# Fitting a nanobody to the protease Prp

How can a binder cover an oily patch of protein while still satisfying the polar groups in and around it? That is the problem posed by this site on Prp, a ribosomal processing cysteine protease from Blautia, where tryptophan, valine and methionine lie among glutamine, charged side chains and exposed backbone.

Target sequence: MTSITLQPDKIVFDGHAGKPEVCHGLSAISQMAAGYLAEKKDSRLNIQSGHLEISDLPGDFWGTDLGQAMVMALCDIADQYPEYVKIRR

Starting nanobody: EVQLVESGGGLVQAGESLRLSCAASGSLSSFHLIGWYRQPPGKQREGVAAILLDTIISYAESVKGRFAISKANAKNTVYLQMNSLRPEDTAVYYCKVFANRNVYWGQGTQVTVSS

A model of the two together, with the target as the first chain:
Amino acid sequence: MTSITLQPDKIVFDGHAGKPEVCHGLSAISQMAAGYLAEKKDSRLNIQSGHLEISDLPGDFWGTDLGQAMVMALCDIADQYPEYVKIRR
Amino acid sequence: EVQLVESGGGLVQAGESLRLSCAASGSLSSFHLIGWYRQPPGKQREGVAAILLDTIISYAESVKGRFAISKANAKNTVYLQMNSLRPEDTAVYYCKVFANRNVYWGQGTQVTVSS
């Protein structure tokens, strides 16, 4: 199971989903967010096996089109695969 | 299926206040994203305020301190309190909801702020 934490200042992906198509979808979304935020240079990335953390998010991140699209995509995956993905707040 | 109906728009003078309402029809189990967006004349639609996952509230920089988003869960209604209105706040205001794996938009309500 992948646990996804969404907070005002950070995003955390923790664990493996255990289903390849879910893992690939989560990786695509997390890499898109990480790539966008790396250009901002305000955020910190911590990458370990089975763990991705993006901290010090810009204060307006969740108001951007990217931030909102990410929430919708993650919620869609979690709703379709509740045994493999859980969103925490 | 969710239908969204905005209300509360109108013509006001700069410095005045308006409260927009967005009533959702149909049954919603939870709202993952609830937001207000606006389209100024001749410009692209832009985000104004949003509530994500009931815990994250976001405002456009241009409205921080003047606008407040809230919701009344029992009424499936989202509000936008707009204080200290400026001519540049003139736009069609839309509500958006992401629920039941779908995005829903209202028809929009006009807000016009005269100097």
């Amino acid at each position: 199971m992948t646990s996804i934490t969404l907070q005002p200042d950070k995003i955390v992906f923790d664990g493996h989903a255990g289903k390849p198509e879910v893992c690939h979808g989560l990786s695509a979304i997390s890499q898109m967010a990480a790539g966008y935020l790396a250009e901002k240079k305000d955020s910190r990335l911590n990458i370990q096996s089975g763990h991705l953390e993006i901290s010090d998010l810009p204060g307006d991140f969740w108001g951007t089109d990217l931030g909102q699209a990410m929430v919708m995509a993650l919620c869609d995956i979690a709703d379709q695969y509740p045994e493999y993905v859980k969103i925490r707040r | 299926e969710v239908q969204l109906v905005e209300s509360g728009g109108g013509l006001v003078q700069a410095g005045e206040s308006l409260r927009l309402s967005c009533a959702a029809s149909g049954s919603l189990s939870s709202f993952h994203l609830i937001g207000w967006y606006r389209q100024p004349p001749g410009k692209q639609r832009e985000g104004v305020a949003a509530i994500l996952l009931d815990t994250i509230i976001s405002y456009a920089e241009s409205v921080k301190g003047r606008f407040a988003i809230s919701k009344a869960n029992a009424k499936n209604t989202v509000y936008l309190q707009m204080n200290s209105l400026r001519p540049e706040d003139t736009a069609v205001y839309y509500c958006k909801v992401f629920a039941n794996r779908n995005v829903y938009w209202g028809q929009g309500t006009q807000v016009t702020v005269s100097s």

All structures and effects here come from computational prediction, and real binding may differ. Numbering runs sequentially along each chain, not by an antibody scheme. Every mutation is in the nanobody, and each mutant is built on and compared with the incumbent, the best design so far.

## 1. Positions 33 and 98

Problem: What follows from Leu33→Ser in CDR1 together with Phe98→Leu in CDR3?

Solution: The modelled interaction gets stronger, and this mutant becomes the incumbent. Leu33 rested against the target's Gln68, whereas Ser33 hydrogen-bonds to it. Leu98 keeps phenylalanine's contact with the target's Met72 and also reaches Gln68. Hydrogen bonds shift elsewhere too, with nanobody Tyr37 trading Gln68 for the target's backbone. Smaller side chains may let the surfaces settle together, though neither mutation can be credited alone.

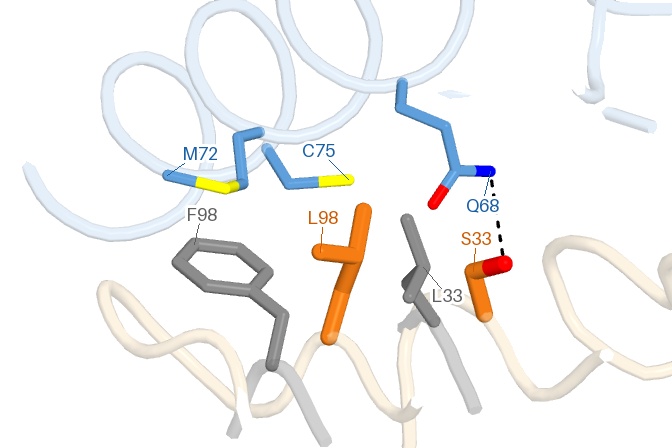
Leu33→Ser and Phe98→Leu, with old side chains gray, new ones orange and the target's Gln68, Met72 and Cys75 blue. In every panel, a dashed line is a polar contact in that particular model; some don't hold up in repeat predictions, and the text doesn't count them.

## 2. Positions 32, 59 and 99

Problem: How does the design respond to His32→Lys (CDR1), Tyr59→Ile (CDR2) and Ala99→Tyr (CDR3)?

Solution: They bring a predicted gain and are carried forward. Lys32 retains histidine's contact with the target's Cys75 and adds Met72. Tyr59 only grazed the target, but Ile59 forms a backbone-to-backbone hydrogen bond with its Gly59. Position 99 has no steady contact before or after, and nanobody Tyr37 regains its bond to the target's Gln68. The individual contributions cannot be separated.

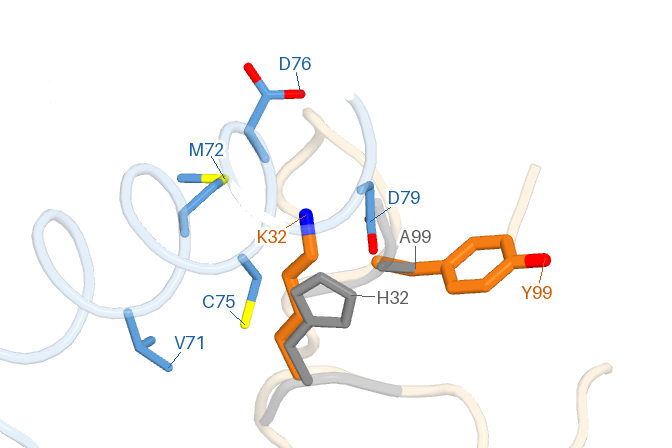
His32→Lys and Ala99→Tyr, with the target's Met72, Cys75 and Asp79.

## 3. Positions 58, 96 and 103

Problem: What happens with Ser58→Pro in CDR2, plus Lys96→Tyr and Val103→Met in CDR3?

Solution: Predicted binding is severely impaired, and no reliable complex emerges. Ser58 hydrogen-bonded to the target's backbone at Gly59, Asp60 and Gly63, Lys96 bonded to its Gln68, and Val103 grazed its Met72. Proline has neither a hydroxyl nor a backbone NH to donate, but any of the mutations could be responsible.

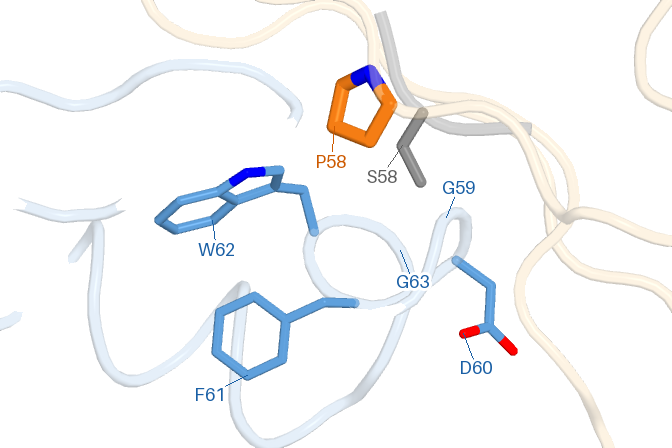
Ser58→Pro beside the target's Gly59 to Gly63.

## 4. Position 103

Problem: What does Val103→Leu do alone?

Solution: It causes a large predicted loss. Both residues merely brush the target's Met72, yet nanobody Tyr37 and Leu98 lose the target's Gln68, and Leu53 loses its Val71. The longer side chain may displace CDR3, although its own contacts offer no explanation.

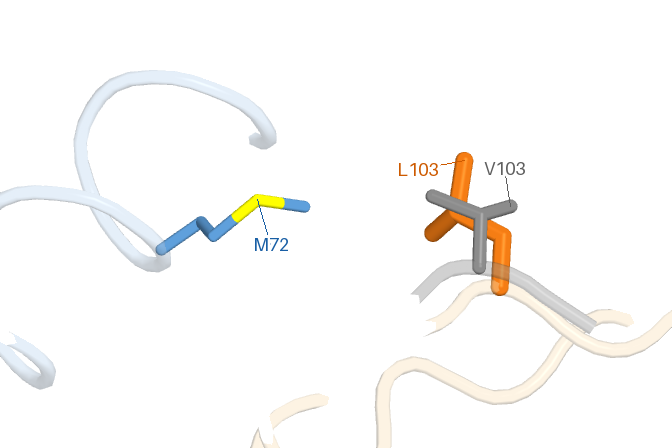
Val103→Leu near the target's Met72.

## 5. Position 102

Problem: What is the effect of Asn102→Ala in CDR3?

Solution: Predicted binding is essentially unchanged, so the incumbent stays. Either residue scarcely reaches the target's Met72, suggesting that the amide contributes little.

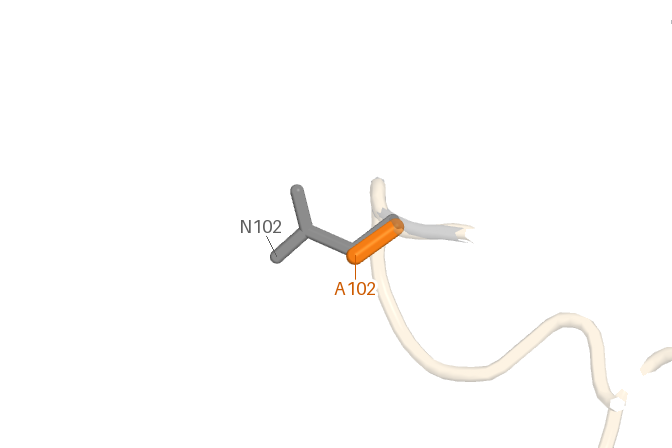
Asn102→Ala, with no target residue close enough to draw.

## 6. Positions 33, 53 and 98

Problem: How do Ser33→Asn, Leu53→Asp (CDR2) and Leu98→Gln fare together?

Solution: They are predicted to weaken binding greatly, leaving the docking uncertain. Leu53 lay against the target's Val71 and Arg89, Leu98 against its Gln68 and Met72, and Ser33 bonded to Gln68. Polar replacements for the leucines would plausibly be costly to bury, though Asn33 may share the blame.

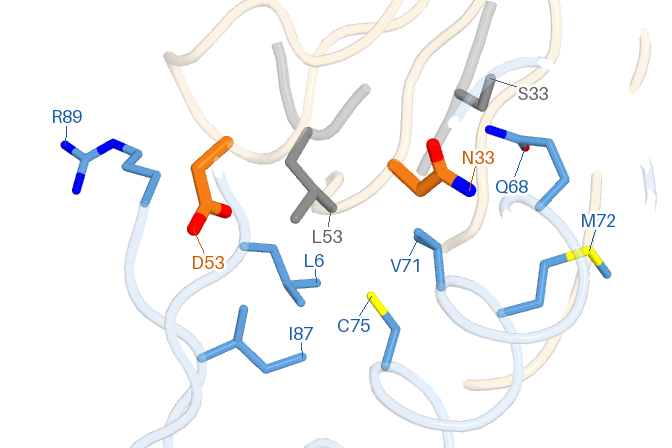
Leu53→Asp and Ser33→Asn, with the target's Gln68, Val71 and Arg89.

## 7. Position 53

Problem: What comes of Leu53→Tyr?

Solution: The modelled interaction gets much weaker. Tyrosine reaches the target's Leu6, Cys75 and Ile87, but gives up Val71 and the backbone hydrogen bond to Arg89. Nanobody Ile56 also leaves the target's Trp62. The ring probably shifts CDR2, and a new salt bridge from Lys32 to the target's Asp79 does not compensate.

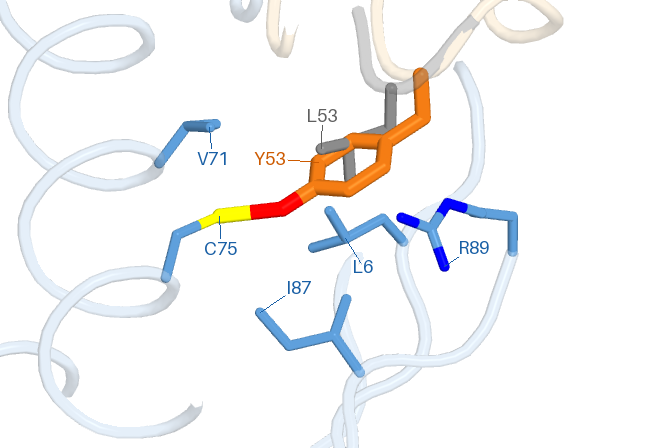
Leu53→Tyr among the target's Leu6, Val71, Cys75, Ile87 and Arg89.

## 8. Position 101

Problem: How does Arg101→Tyr in CDR3 compare?

Solution: It is predicted to impair binding. Tyrosine still touches the target's Asp76 but cannot form arginine's salt bridge, so the positive charge appears to matter.

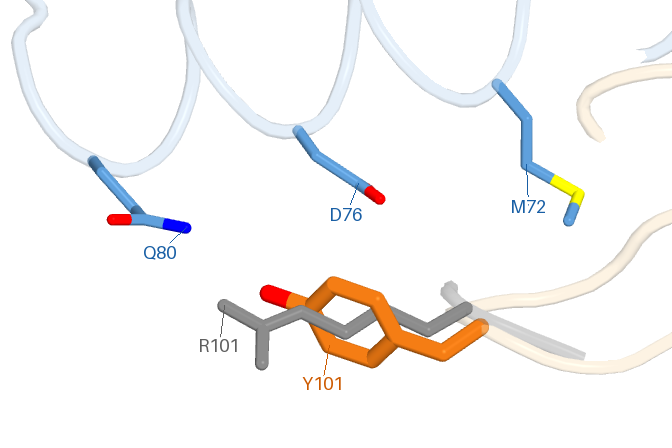
Arg101→Tyr near the target's Asp76 and Gln80.

## 9. Position 55

Problem: What does Thr55→Ala in CDR2 change?

Solution: The modelled interaction holds level, and the mutation is not kept. Threonine and alanine both just skim the target's Arg89, so there seems little to lose.

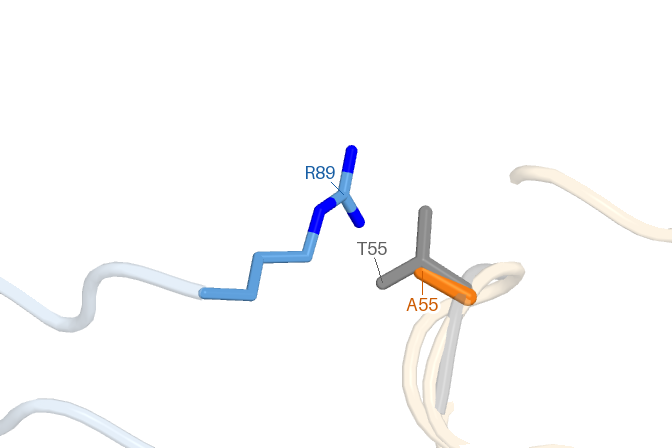
Thr55→Ala beside the target's Arg89.

## 10. Position 96

Problem: What results from Lys96→Arg?

Solution: A large predicted loss follows, with no dependable binding pose. Lys96 donated a hydrogen bond to the target's Gln68. Arginine preserves the charge, but its broad guanidinium group may not fit, a difficulty that the earlier tyrosine could share.

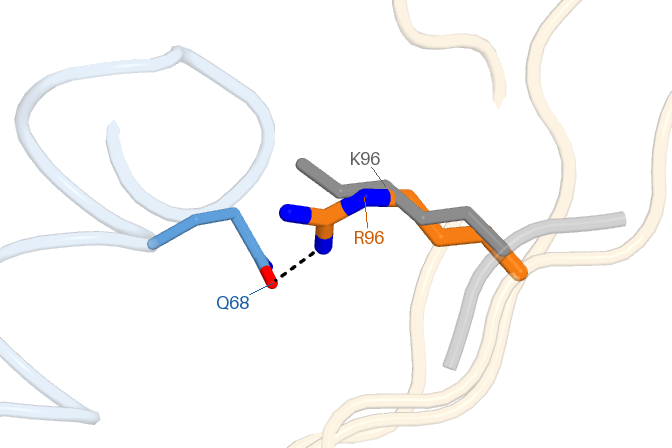
Lys96→Arg near the target's Gln68.

## 11. Position 32

Problem: How does Lys32→Leu perform?

Solution: Predicted binding stays about the same, and Lys32 remains. Leucine keeps contact with the target's Met72 and Cys75 and picks up Val71, which nanobody Leu53 loses. Lysine's hydrocarbon stem therefore seems more useful here than its charge.

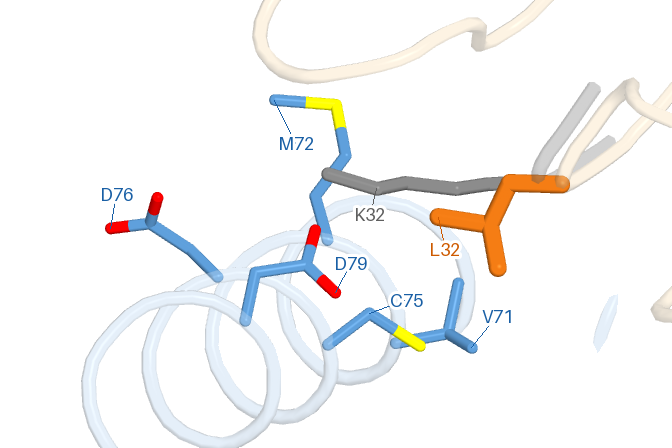
Lys32→Leu by the target's Val71, Met72 and Cys75.

## 12. Positions 30, 33 and 100

Problem: What about Ser30→Asp and Ser33→Met in CDR1, with Asn100→Gly in CDR3?

Solution: Together they weaken predicted binding sharply. Met33 cannot reproduce serine's hydrogen bond and hardly meets the target's Gln68. Position 30 stays clear of the target, while position 100 loses a faint contact with its Met72. The missing bond is a likely cause, though not an isolated one.

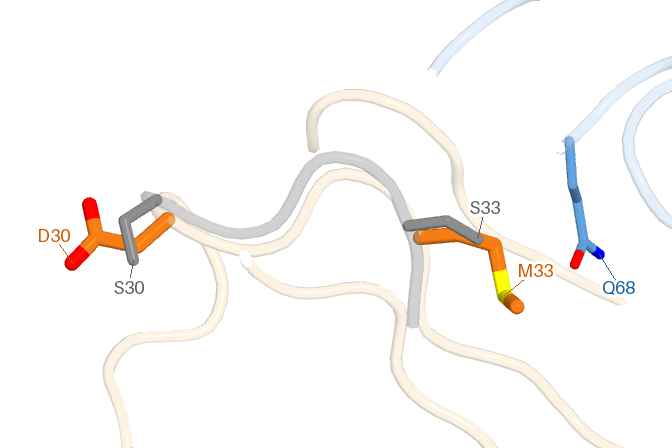
Ser33→Met and Ser30→Asp, with the target's Gln68.

## 13. Positions 55, 56 and 102

Problem: Where do Thr55→Ser, Ile56→Pro (CDR2) and Asn102→Val lead?

Solution: The modelled interaction is far weaker. Ile56 nestled against the target's Leu6, Gln7, Pro8 and Trp62, and proline abandons that patch. Ser55 and Pro56 instead hydrogen-bond to the target's Arg89, while Val102 has no steady contact. Nanobody Ser33 and Tyr37 also release the target's Gln68, suggesting a shifted interface that the new bonds cannot repay.

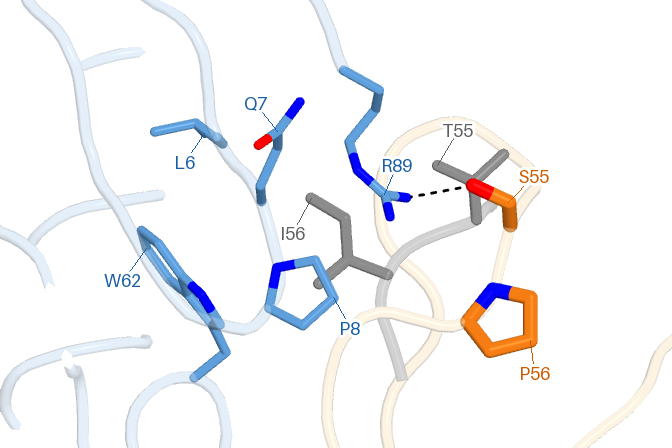
Ile56→Pro and Thr55→Ser, with the target's Leu6, Pro8, Trp62 and Arg89.

## 14. Position 98

Problem: What does Leu98→Tyr produce?

Solution: Predicted binding falls steeply, and the nanobody cannot be placed with confidence. Leucine fitted against the target's Gln68 and Met72. The starting design accommodated phenylalanine, so tyrosine's hydroxyl, or a ring in the altered surroundings, may be the obstacle.

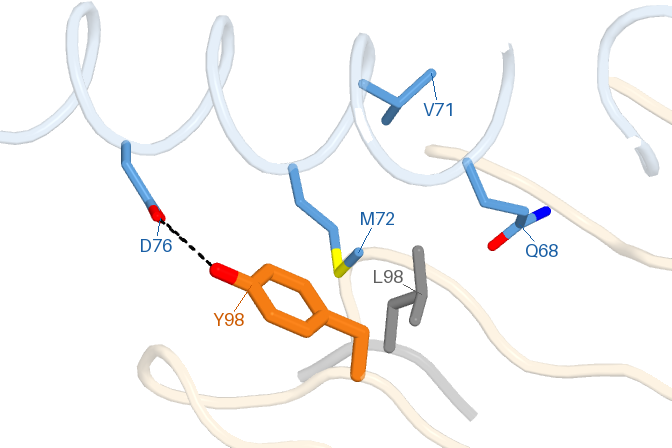
Leu98→Tyr near the target's Gln68, Val71 and Met72.

## 15. Position 33

Problem: What is the consequence of Ser33→Thr?

Solution: It is predicted to impair binding heavily. Threonine keeps the hydrogen bond to the target's Gln68 and also presses against it. Nanobody Tyr37 and Leu98 then lose Gln68, and Leu53 loses the target's Val71. One extra methyl group apparently crowds this spot.

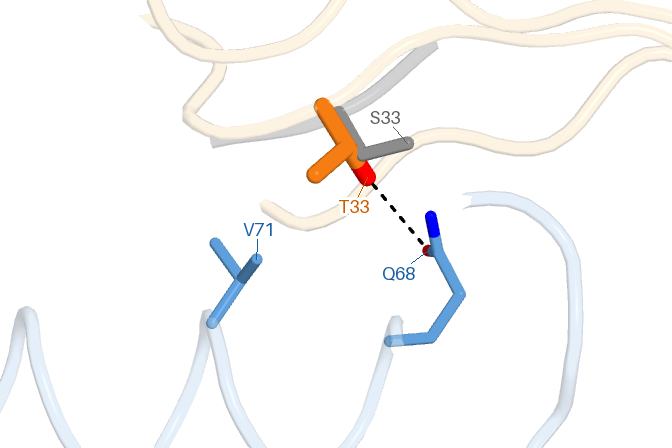
Ser33→Thr beside the target's Gln68 and Val71.

## 16. Position 52

Problem: How does Leu52→Val in CDR2 turn out?

Solution: It is predicted to strengthen binding, giving a new incumbent. Valine touches the target's Trp62 and Val71, just as leucine did. Nanobody Val103 now packs against the target's Met72, while Ser58 loses its bond to Gly59. A shorter side chain may allow closer seating, but the contacts do not settle the cause.

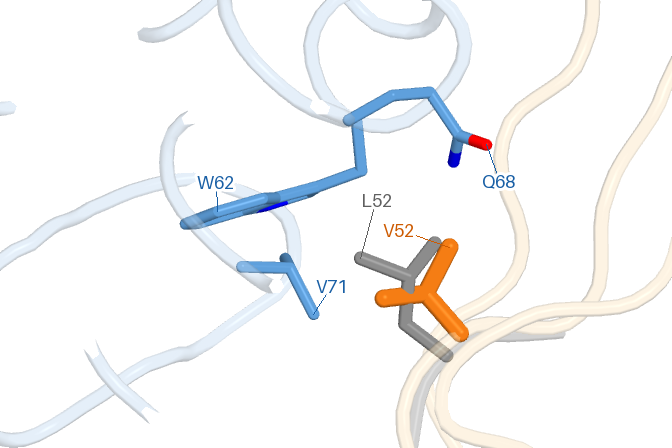
Leu52→Val by the target's Trp62, Gln68 and Val71.

## 17. Position 102

Problem: What does Asn102→Ala do with Val52 in place?

Solution: Again the prediction hardly moves, and Asn102 stays. Both side chains make only glancing contact with the target's Met72.

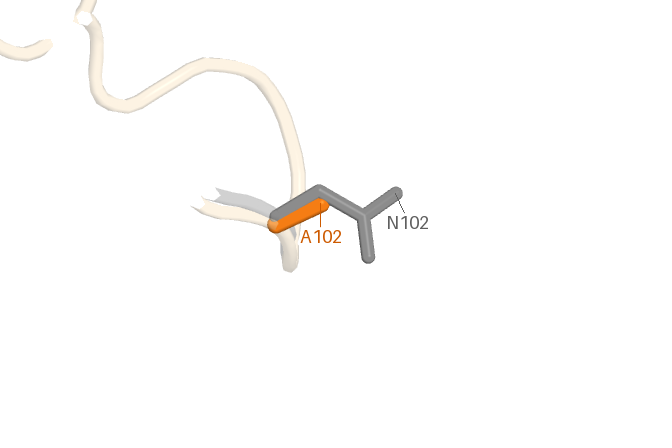
Asn102→Ala, with no target residue within drawing range.

## 18. Positions 100 and 103

Problem: What follows from Asn100→Gly with Val103→Gly?

Solution: There is no clear predicted gain or loss, so the incumbent stands. Gly103 loses valine's packing on the target's Met72, which Gly100 now grazes, and nanobody Tyr37 loses its bond to the target's Gln68. Those lost contacts seem dispensable in this combination.

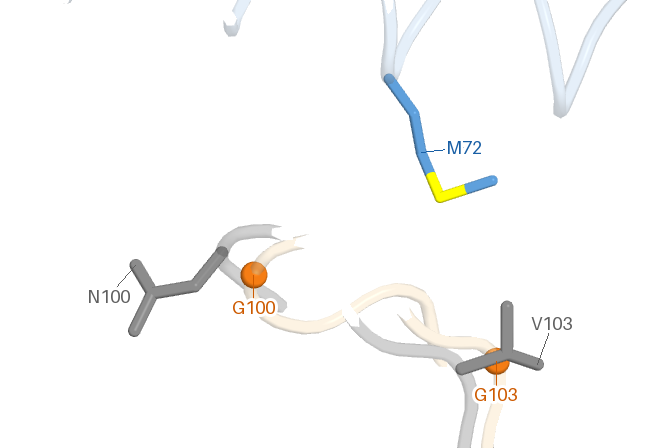
Val103→Gly and Asn100→Gly, with the target's Met72.

## What this target wants

The best design is mutant 16, carrying His32→Lys, Leu33→Ser, Leu52→Val, Tyr59→Ile, Phe98→Leu and Ala99→Tyr. Its interface is modelled confidently, and its predicted binding is far stronger than the starting nanobody's.

Final nanobody: EVQLVESGGGLVQAGESLRLSCAASGSLSSFKSIGWYRQPPGKQREGVAAIVLDTIISIAESVKGRFAISKANAKNTVYLQMNSLRPEDTAVYYCKVLYNRNVYWGQGTQVTVSS

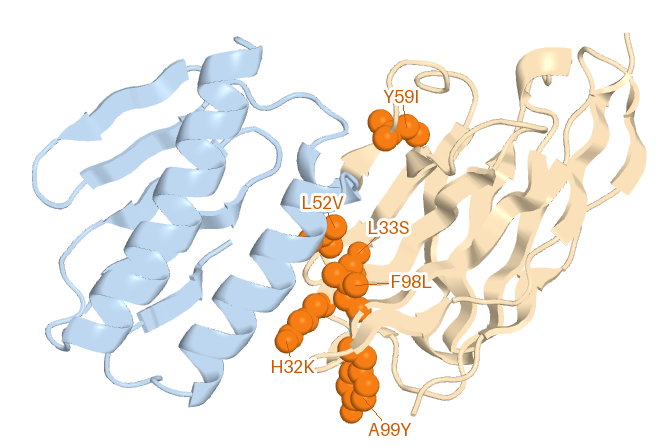
The final complex, with the target pale blue, the nanobody pale orange and side chains that differ from the start as orange spheres.

The predictions favor compact aliphatic side chains on the target's oily surface. Nanobody Val52, Leu53 and Ile56 cover its Leu6, Trp62 and Val71, while Leu98 meets its Met72. At position 32, lysine or leucine serves against the target's Cys75.

They also favor closely fitted polar partners: nanobody Ser33 and Lys96 for the target's Gln68, and Arg101 for its Asp76. Nanobody Tyr37, Ser58 and Ile59 supply hydrogen bonds to the target's backbone between Gly59 and Gly63. Positions 55 and 102 tolerate alanine.

The models argue against enlarging Ser33, Leu53, Lys96, Leu98 or Val103, even modestly, and against removing the charge at 101. Prolines in CDR2 and polar replacements for the interface leucines also look risky, although these were tried only alongside other mutations.